# Mutating a minibinder against a Streptomyces STAS domain-containing protein

Target sequence, possibly a single domain of the protein: MTPSSPDPLTIIVTTPRSDTVEVRLDGEMDDETSYEVVDTVRQLLRVHRGVSRLELHCGPAMTGDSTGLAALLIIRRLAEADDVRLILTGRHPLTGEGGPG

Starting minibinder, 93 residues: GPEYLPNALRRFDVEIDGVKVRIAAAPHEGPNRFAIYINLNPDDPDDGPFLHSKEGYSKEKALELAEEIKRNPSLDTLLRIIKPPFKFGPPPQ

Modelled complex:
């Protein structure tokens, strides 16, 4: 029996506003996919130098391992170094008409 | 809005690899079950805990783990304590 292969991680990038890049993640962040996410964020911040917000949306069933946690810390540092506010979402905005408050 | 994880036993900020994160030991999925929560952006009032341990612990164990993180706040400590797989997003209600 081979070890369980990680599901492919889907990475979807959007620019919902001129000051914002959104990265939507679906699947698992493990030792194979985490580097891809970090590299994607690094490149996005280099290309989108005028943005003030990076929104990282994690789907409701998304899970991760120790490499995924390390990757998220790296992403936080990359954003901070460029004075970009990292917004971490993965909460179910199914009540979407404005959320809490 | 309301304080996220209002029933946390412990909540504190530490710096790990140059990043401020918030650690909380808080109720999770039933009576006398607790998890370790990690908020990767604690200074943002609209952002709650991002990750939590999938394993639930007793109250005493959760407090012990939180104190260990506070005593030695490092990525190695987090990885040793929060065993995969972990969940993203707010705790289940």

The site on this STAS domain-containing protein has a helical face bearing Leu69, Leu72, Leu73, Arg76 and Arg77, a strand from Arg85 to Gly90, and a loop from Met62 to Asp65. Below, target residues are always marked as such, and all others belong to the binder.

Every structure and binding outcome here comes from computational prediction, and none is measured. Each variant is compared with its parent, the best design up to that point, and a mutation is carried forward only where stated.

## 1. Ile38 to leucine

What does leucine in place of Ile38, on the binder's third strand, do?

Result: The variant draws level with the parent in the prediction. Either isomer only grazes target Leu69, so moving the side chain's branch point probably matters little to the interface.

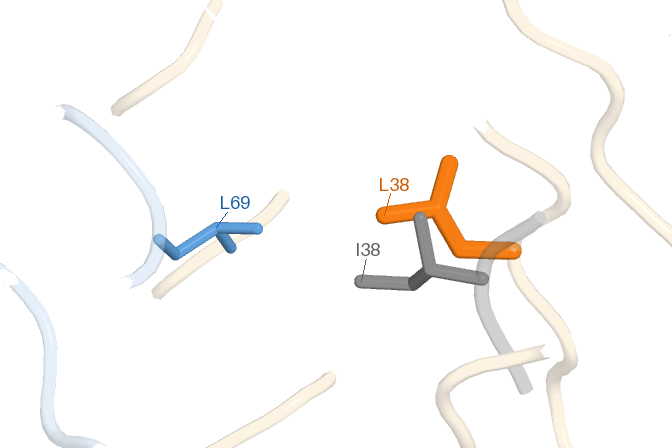
Leucine (orange) replaces Ile38 (gray) near target Leu69 (blue). Throughout, dashed lines are the polar contacts of just the one model drawn; the text counts only contacts that most of the models share.

## 2. Val19 to isoleucine

How does isoleucine in place of Val19, on the second strand, fare?

Result: It comes out behind in the prediction. Valine rests against target Arg76 and Arg77, whereas the variant cannot be placed reliably. There may be no room for an extra carbon beside the arginines.

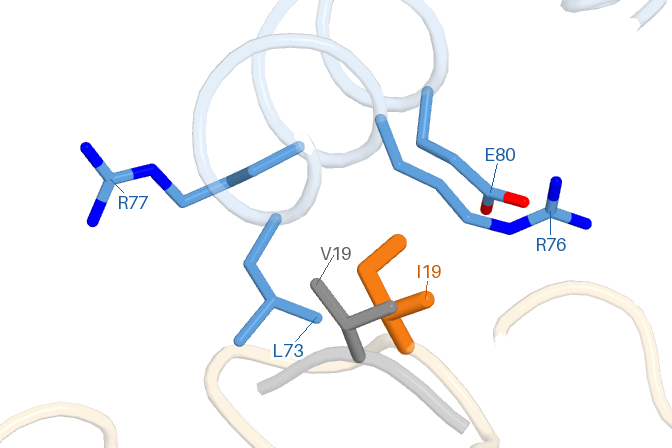
Isoleucine replaces Val19, with target Leu73, Arg76, Arg77 and Glu80.

## 3. Phe86 to serine

What follows from serine in place of Phe86, a loop residue?

Result: The variant is expected to be a much weaker binder. Phe86 forms a backbone hydrogen bond with target Gly64 and lies against target Gly64, Asp65 and Leu69. With serine, the binding mode is uncertain. Serine has the same backbone atoms, so the ring is probably what holds this loop in position.

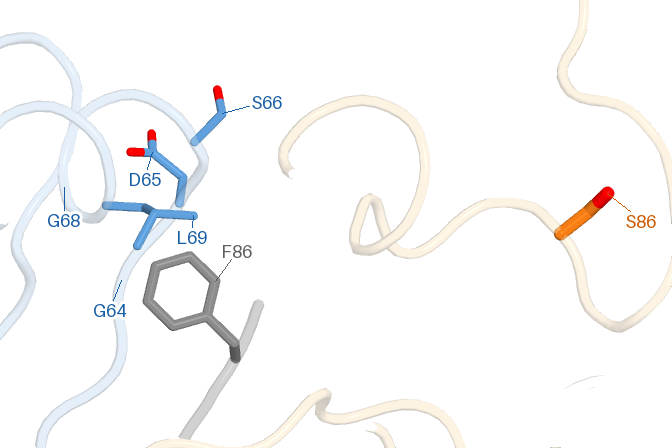
Serine replaces Phe86, overlaid on the parent's pose, with target Gly64, Asp65 and Leu69.

## 4. Asp47 to tryptophan

How does tryptophan in place of Asp47, also in a loop, compare?

Result: This is a poorer predicted binder. Aspartate only brushes target Leu88, while tryptophan leans on target Pro100 and the binder shifts. Accommodating the bulky ring may cost more than the new contact returns.

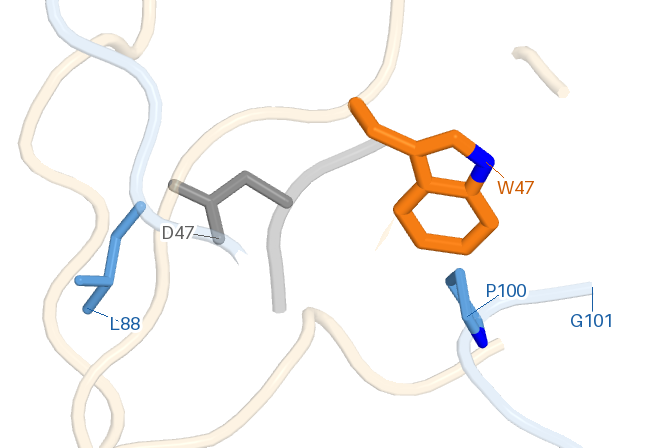
Tryptophan replaces Asp47, with target Leu88, Pro100 and Gly101.

## 5. Phe86 to threonine

What happens with threonine in place of Phe86?

Result: The variant falls far behind in the prediction. The parent's hold on target Gly64, Asp65 and Leu69 gives way to an ill-defined complex. Threonine, like serine, is small and polar, which supports the inference that this position needs a large nonpolar surface.

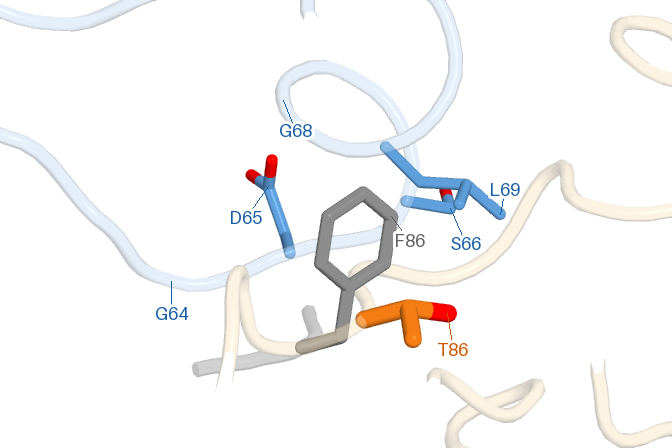
Threonine replaces Phe86, with target Gly64, Asp65 and Leu69.

## 6. Val21 to alanine

What is the effect of alanine in place of Val21, on the second strand?

Result: The mutation is expected to hurt. Valine makes only glancing contact with target Leu73, yet the variant has no dependable placement. So faint a contact hardly explains this, and valine's preference for strands may instead be supporting the binder's fold.

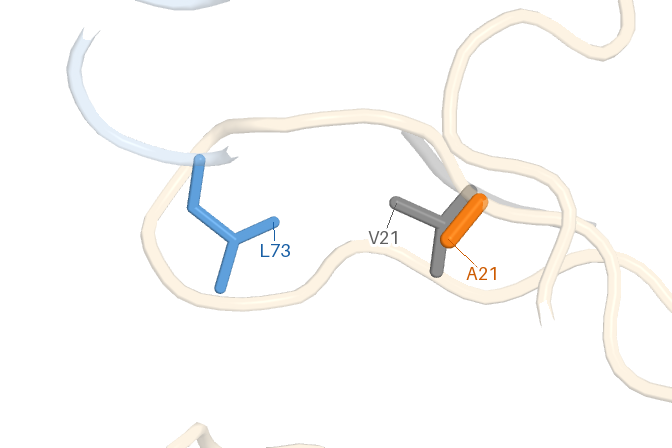
Alanine replaces Val21, with target Leu73.

## 7. Asp47 to serine

Where does serine in place of Asp47 leave the design?

Result: It comes out ahead in the prediction and becomes the parent. Aspartate skims target Leu88, and serine lightly meets target Leu86, Ile87 and Leu88. Next door, Asp46 gains a salt bridge to target Arg85. A small, neutral residue may let the loop settle along the target strand more easily than charged aspartate or bulky tryptophan does.

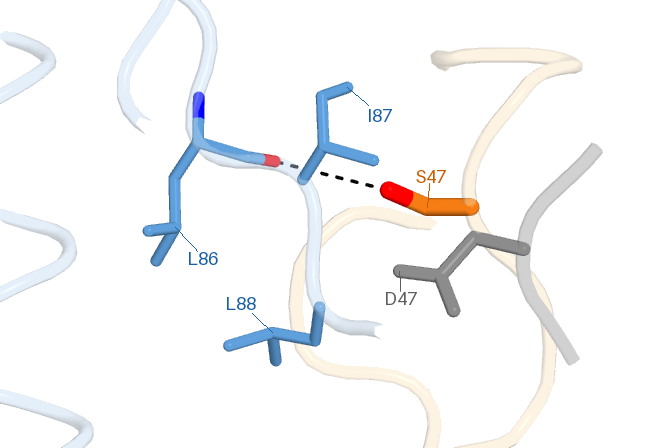
Serine replaces Asp47, with target Leu86, Ile87 and Leu88.

## 8. Phe50 to tyrosine

What comes of tyrosine in place of Phe50, on the fourth strand?

Result: Predicted binding is about the same, and the parent stays. Phenylalanine sits against target Cys58, Leu88 and Thr89, while tyrosine keeps no consistent contact. The contacts do not explain why that loss is tolerated.

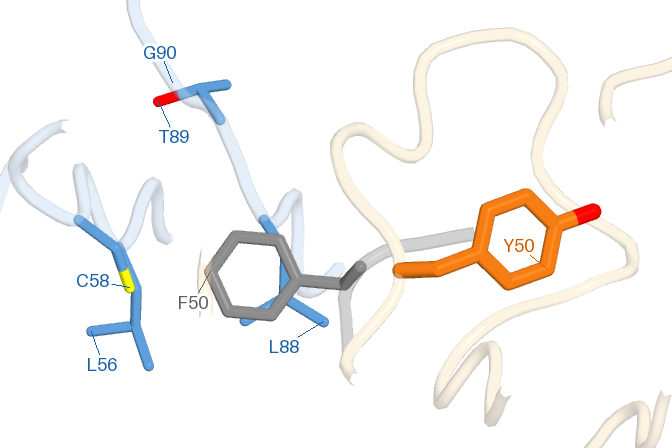
Tyrosine replaces Phe50, with target Cys58, Leu88 and Thr89.

## 9. Asn41 to aspartate

How does the design respond to aspartate in place of Asn41, in a loop?

Result: It becomes a much poorer predicted binder. Asparagine hydrogen-bonds to the backbone of target Leu86. Aspartate instead meets target Arg85 in a salt bridge, while Asp46 loses its own bridge to that arginine and Phe50 leaves target Cys58 and Thr89. A carboxylate cannot donate a hydrogen bond as an amide can, and the new charge pair seems merely to displace an existing one.

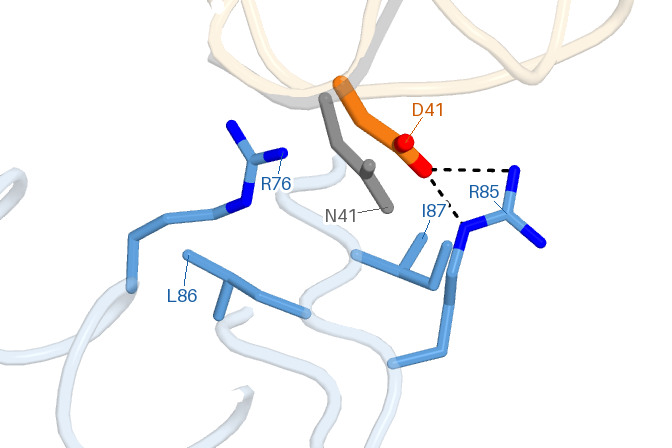
Aspartate replaces Asn41, with target Arg76, Arg85, Leu86 and Ile87.

## 10. Pro49 to leucine

What does leucine in place of Pro49, another loop residue, do?

Result: The variant is expected to be a much stronger binder, and it is the new parent. Proline has no lasting contact. Leucine nestles against target Cys58, Leu88 and Thr89 and forms a backbone hydrogen bond with target Leu88. It supplies both a backbone NH, which proline lacks, and a longer hydrophobic reach, and either could contribute.

The neighbours adjust too. Asn41 gains a hydrogen bond to target Arg76 and contact with target Arg76 and Leu88. Leu40 and Phe50 both give up target Leu88, and Phe50 also leaves target Cys58.

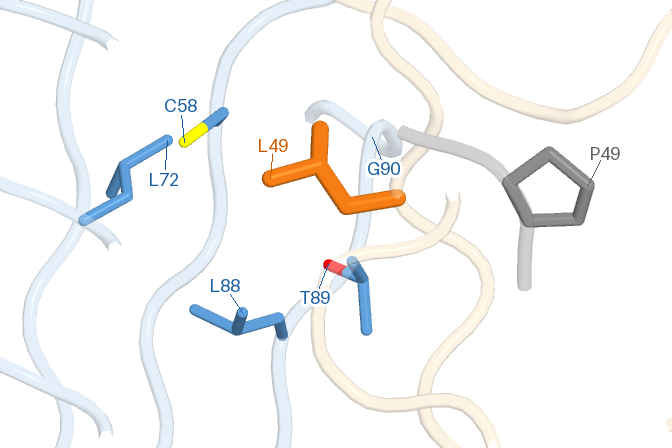
Leucine replaces Pro49, with the earlier binder overlaid on the new pose beside target Cys58, Leu88 and Thr89.

## 11. Leu49 to methionine

How does methionine in place of Leu49 fare?

Result: It is far inferior by the score. Leucine fits against target Cys58, Leu88 and Thr89, but methionine yields no trustworthy arrangement of the two proteins. Both are hydrophobic, so leucine's branched, less flexible shape probably matters.

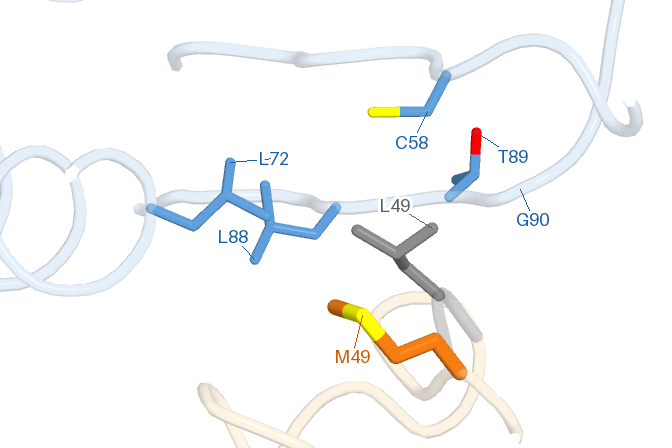
Methionine replaces Leu49, overlaid on the parent's pose, with target Cys58, Leu88 and Thr89.

## 12. Asn41 to tryptophan

What happens with tryptophan in place of Asn41?

Result: The mutation is expected to hurt greatly. Tryptophan lies against target Arg76, Glu80 and Leu86, without asparagine's hydrogen bonds to target Arg76 and Leu86. Although Phe86 gains contact with target Gly64, Ser47 comes off target Leu88, Gly48 loses its backbone bond to that residue, and Leu49 leaves target Cys58. Together with the aspartate variant, this suggests that a compact amide anchors the loop.

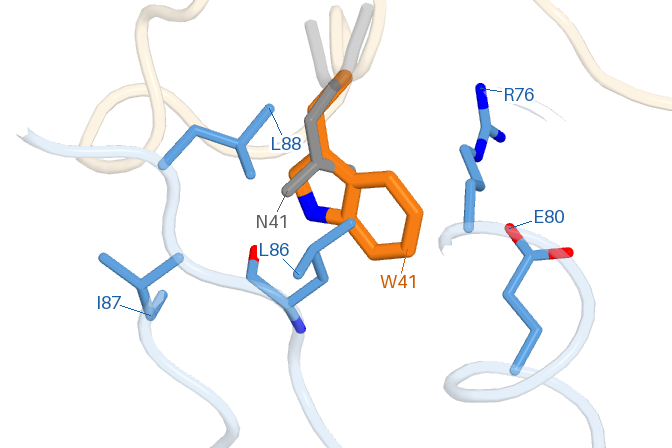
Tryptophan replaces Asn41, with target Arg76, Glu80 and Leu86.

## 13. Leu78 to glutamine

How does glutamine in place of Leu78, on the second helix, compare?

Result: The prediction puts it far behind. Leucine just reaches target Leu69, and glutamine holds no contact. The binder shifts, Asn41 leaves target Leu88, and Phe88 loses its backbone bond to target Met62. Leucine may therefore act indirectly, through hydrophobic packing that keeps the binding surface in shape.

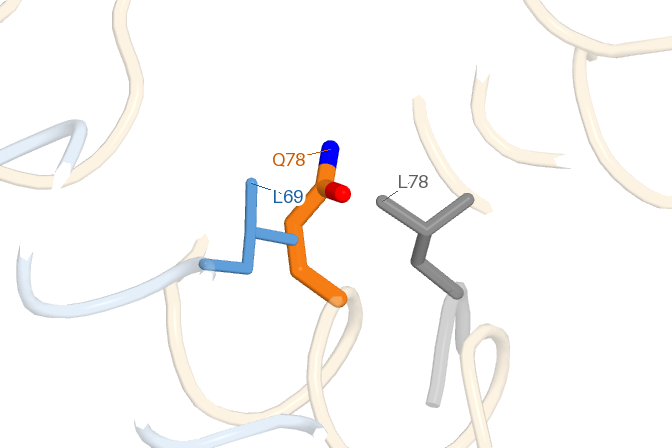
Glutamine replaces Leu78, with target Leu69.

## 14. Leu40 to tryptophan

What follows from tryptophan in place of the loop residue Leu40?

Result: A much weaker binder is expected. Leucine contacts target Leu69 and Leu72 while its backbone hydrogen-bonds to target Arg76. The variant's position on the target is unresolved, perhaps because the indole ring is too large to fit against this helix.

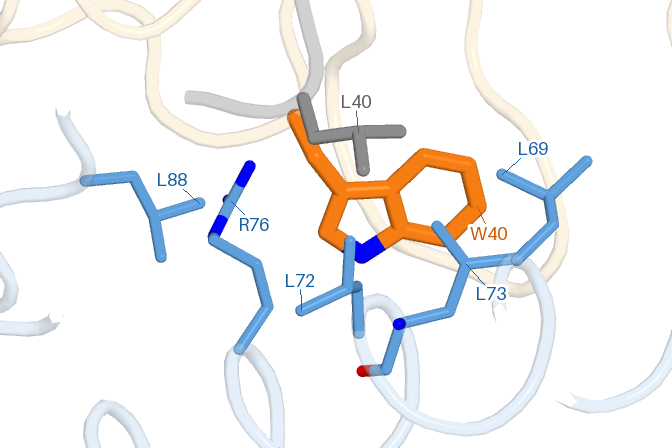
Tryptophan replaces Leu40, overlaid on the parent's pose, with target Leu69, Leu72 and Arg76.

## 15. Leu49 to valine

What is the effect of valine in place of Leu49?

Result: This is a far poorer predicted binder. Valine touches target Leu88, Thr89 and Gly90, but lacks leucine's contact with target Cys58 and its backbone bond to target Leu88. Asn41 and Pro90 lose some packing, while Leu79 and Phe88 gain some. With proline and methionine also behind leucine, the position appears to need both its length and its shape.

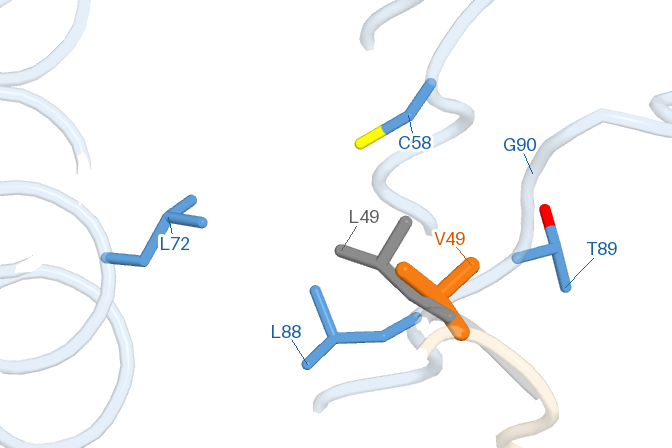
Valine replaces Leu49, with target Cys58, Leu88, Thr89 and Gly90.

## 16. Pro84 to lysine

Where does lysine in place of Pro84, in a loop, leave the design?

Result: The variant is inferior by the score. Both residues rest on target Asp65, and lysine forms no salt bridge despite the opposite charges. The contacts leave the decline unexplained, though proline's rigidity may steady the loop.

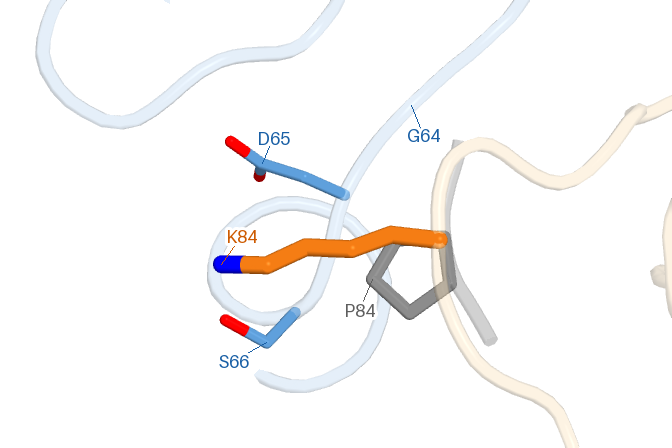
Lysine replaces Pro84, with target Gly64, Asp65 and Ser66.

## 17. Leu75 to aspartate

What comes of aspartate in place of Leu75, on the second helix?

Result: It comes out far behind in the prediction. Leucine presses against target Leu69, which aspartate scarcely reaches. Asn41 leaves target Leu88, although Asp46 picks up target Ile87 and Phe88 picks up target Cys58. The likely cost is putting a charge, which prefers water, beside a hydrophobic patch.

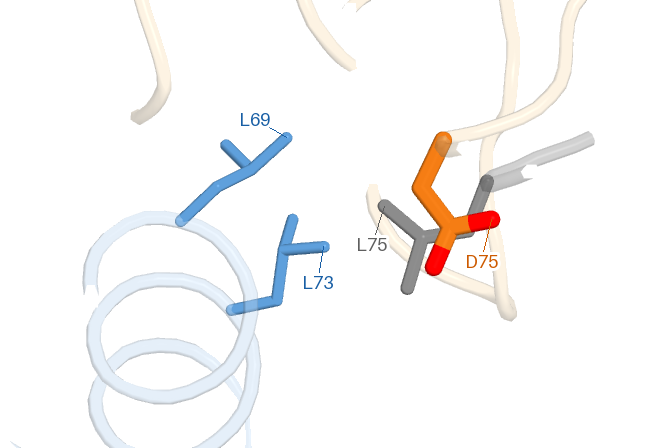
Aspartate replaces Leu75, with target Leu69 and Leu73.

## 18. Gly48 to asparagine

How does asparagine in place of the loop residue Gly48 fare?

Result: The mutation is expected to help and is carried forward. Asparagine keeps glycine's backbone bond to target Leu88, adds contact with target Thr89, and hydrogen-bonds to the backbone of target Gly90. The added amide plausibly extends the loop's grip along the target strand.

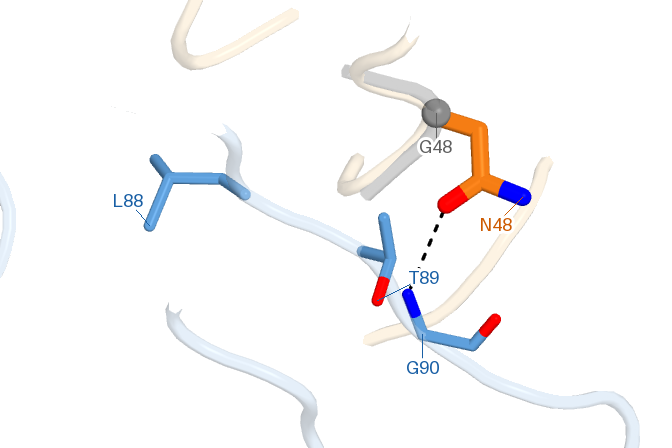
Asparagine replaces Gly48, with target Leu88, Thr89 and Gly90.

## 19. Asp46 to glutamate

What does glutamate in place of Asp46, in the same loop, do?

Result: The two designs are about even in the prediction, so the parent stays. The longer glutamate keeps the salt bridge to target Arg85, adds one to target Arg53, and touches target Ile87. These additions bring no evident benefit, possibly because exposed charge pairs compete with water.

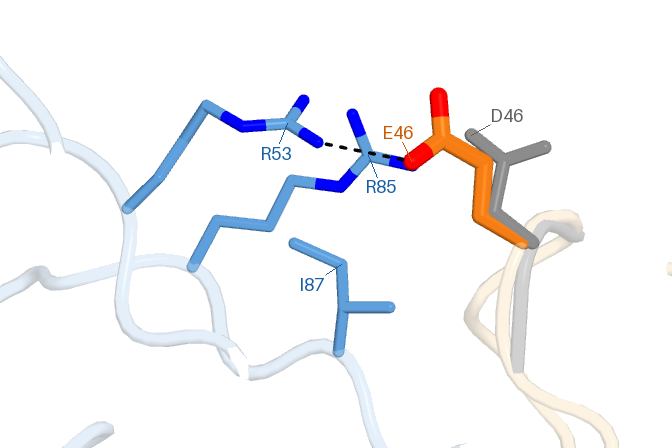
Glutamate replaces Asp46, with target Arg53, Arg85 and Ile87.

## What the target favors

The best design carries serine in place of Asp47, asparagine in place of Gly48 and leucine in place of Pro49. It is a far better predicted binder than the starting design, and its interface is modelled with confidence.

Final sequence: GPEYLPNALRRFDVEIDGVKVRIAAAPHEGPNRFAIYINLNPDDPDSNLFLHSKEGYSKEKALELAEEIKRNPSLDTLLRIIKPPFKFGPPPQ

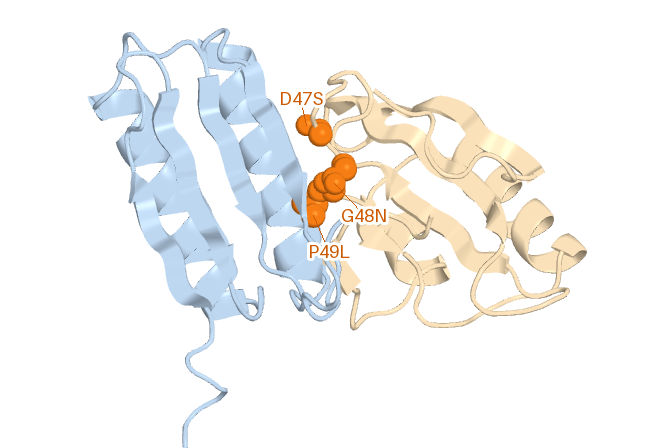
The final complex, with the target pale blue, the binder pale orange and the mutated side chains as orange spheres.

The predictions favor a binder loop that follows the target strand from Arg85 to Gly90 and hydrogen-bonds to its backbone. Leu49 gives the largest predicted gain, pairing with target Leu88 while reaching target Cys58. Beside it, position 47 does best with small, neutral serine, and positions 41 and 48 with asparagine's amide. Asp44 and Asp46 pair with target Arg85, and either acidic residue serves at position 46.

Against the target's helical face, the predictions favor moderately sized aliphatic residues at Val19, Leu40 and Leu75, with Val21 and Leu78 mattering despite little direct contact. Along the target loop, Phe86 and Phe88 combine packing with backbone hydrogen bonds, though Phe88 is untested by mutation, and proline is preferred to lysine at position 84.

The predictions disfavor tryptophan at positions 40, 41 and 47, aspartate at 41, the polar or charged replacements tried at 75, 78 and 86, and even modest changes of size or shape at 19, 21 and 49. An extra contact or salt bridge does not by itself make a better predicted binder, especially when hydrogen bonds to the target's backbone are lost in exchange.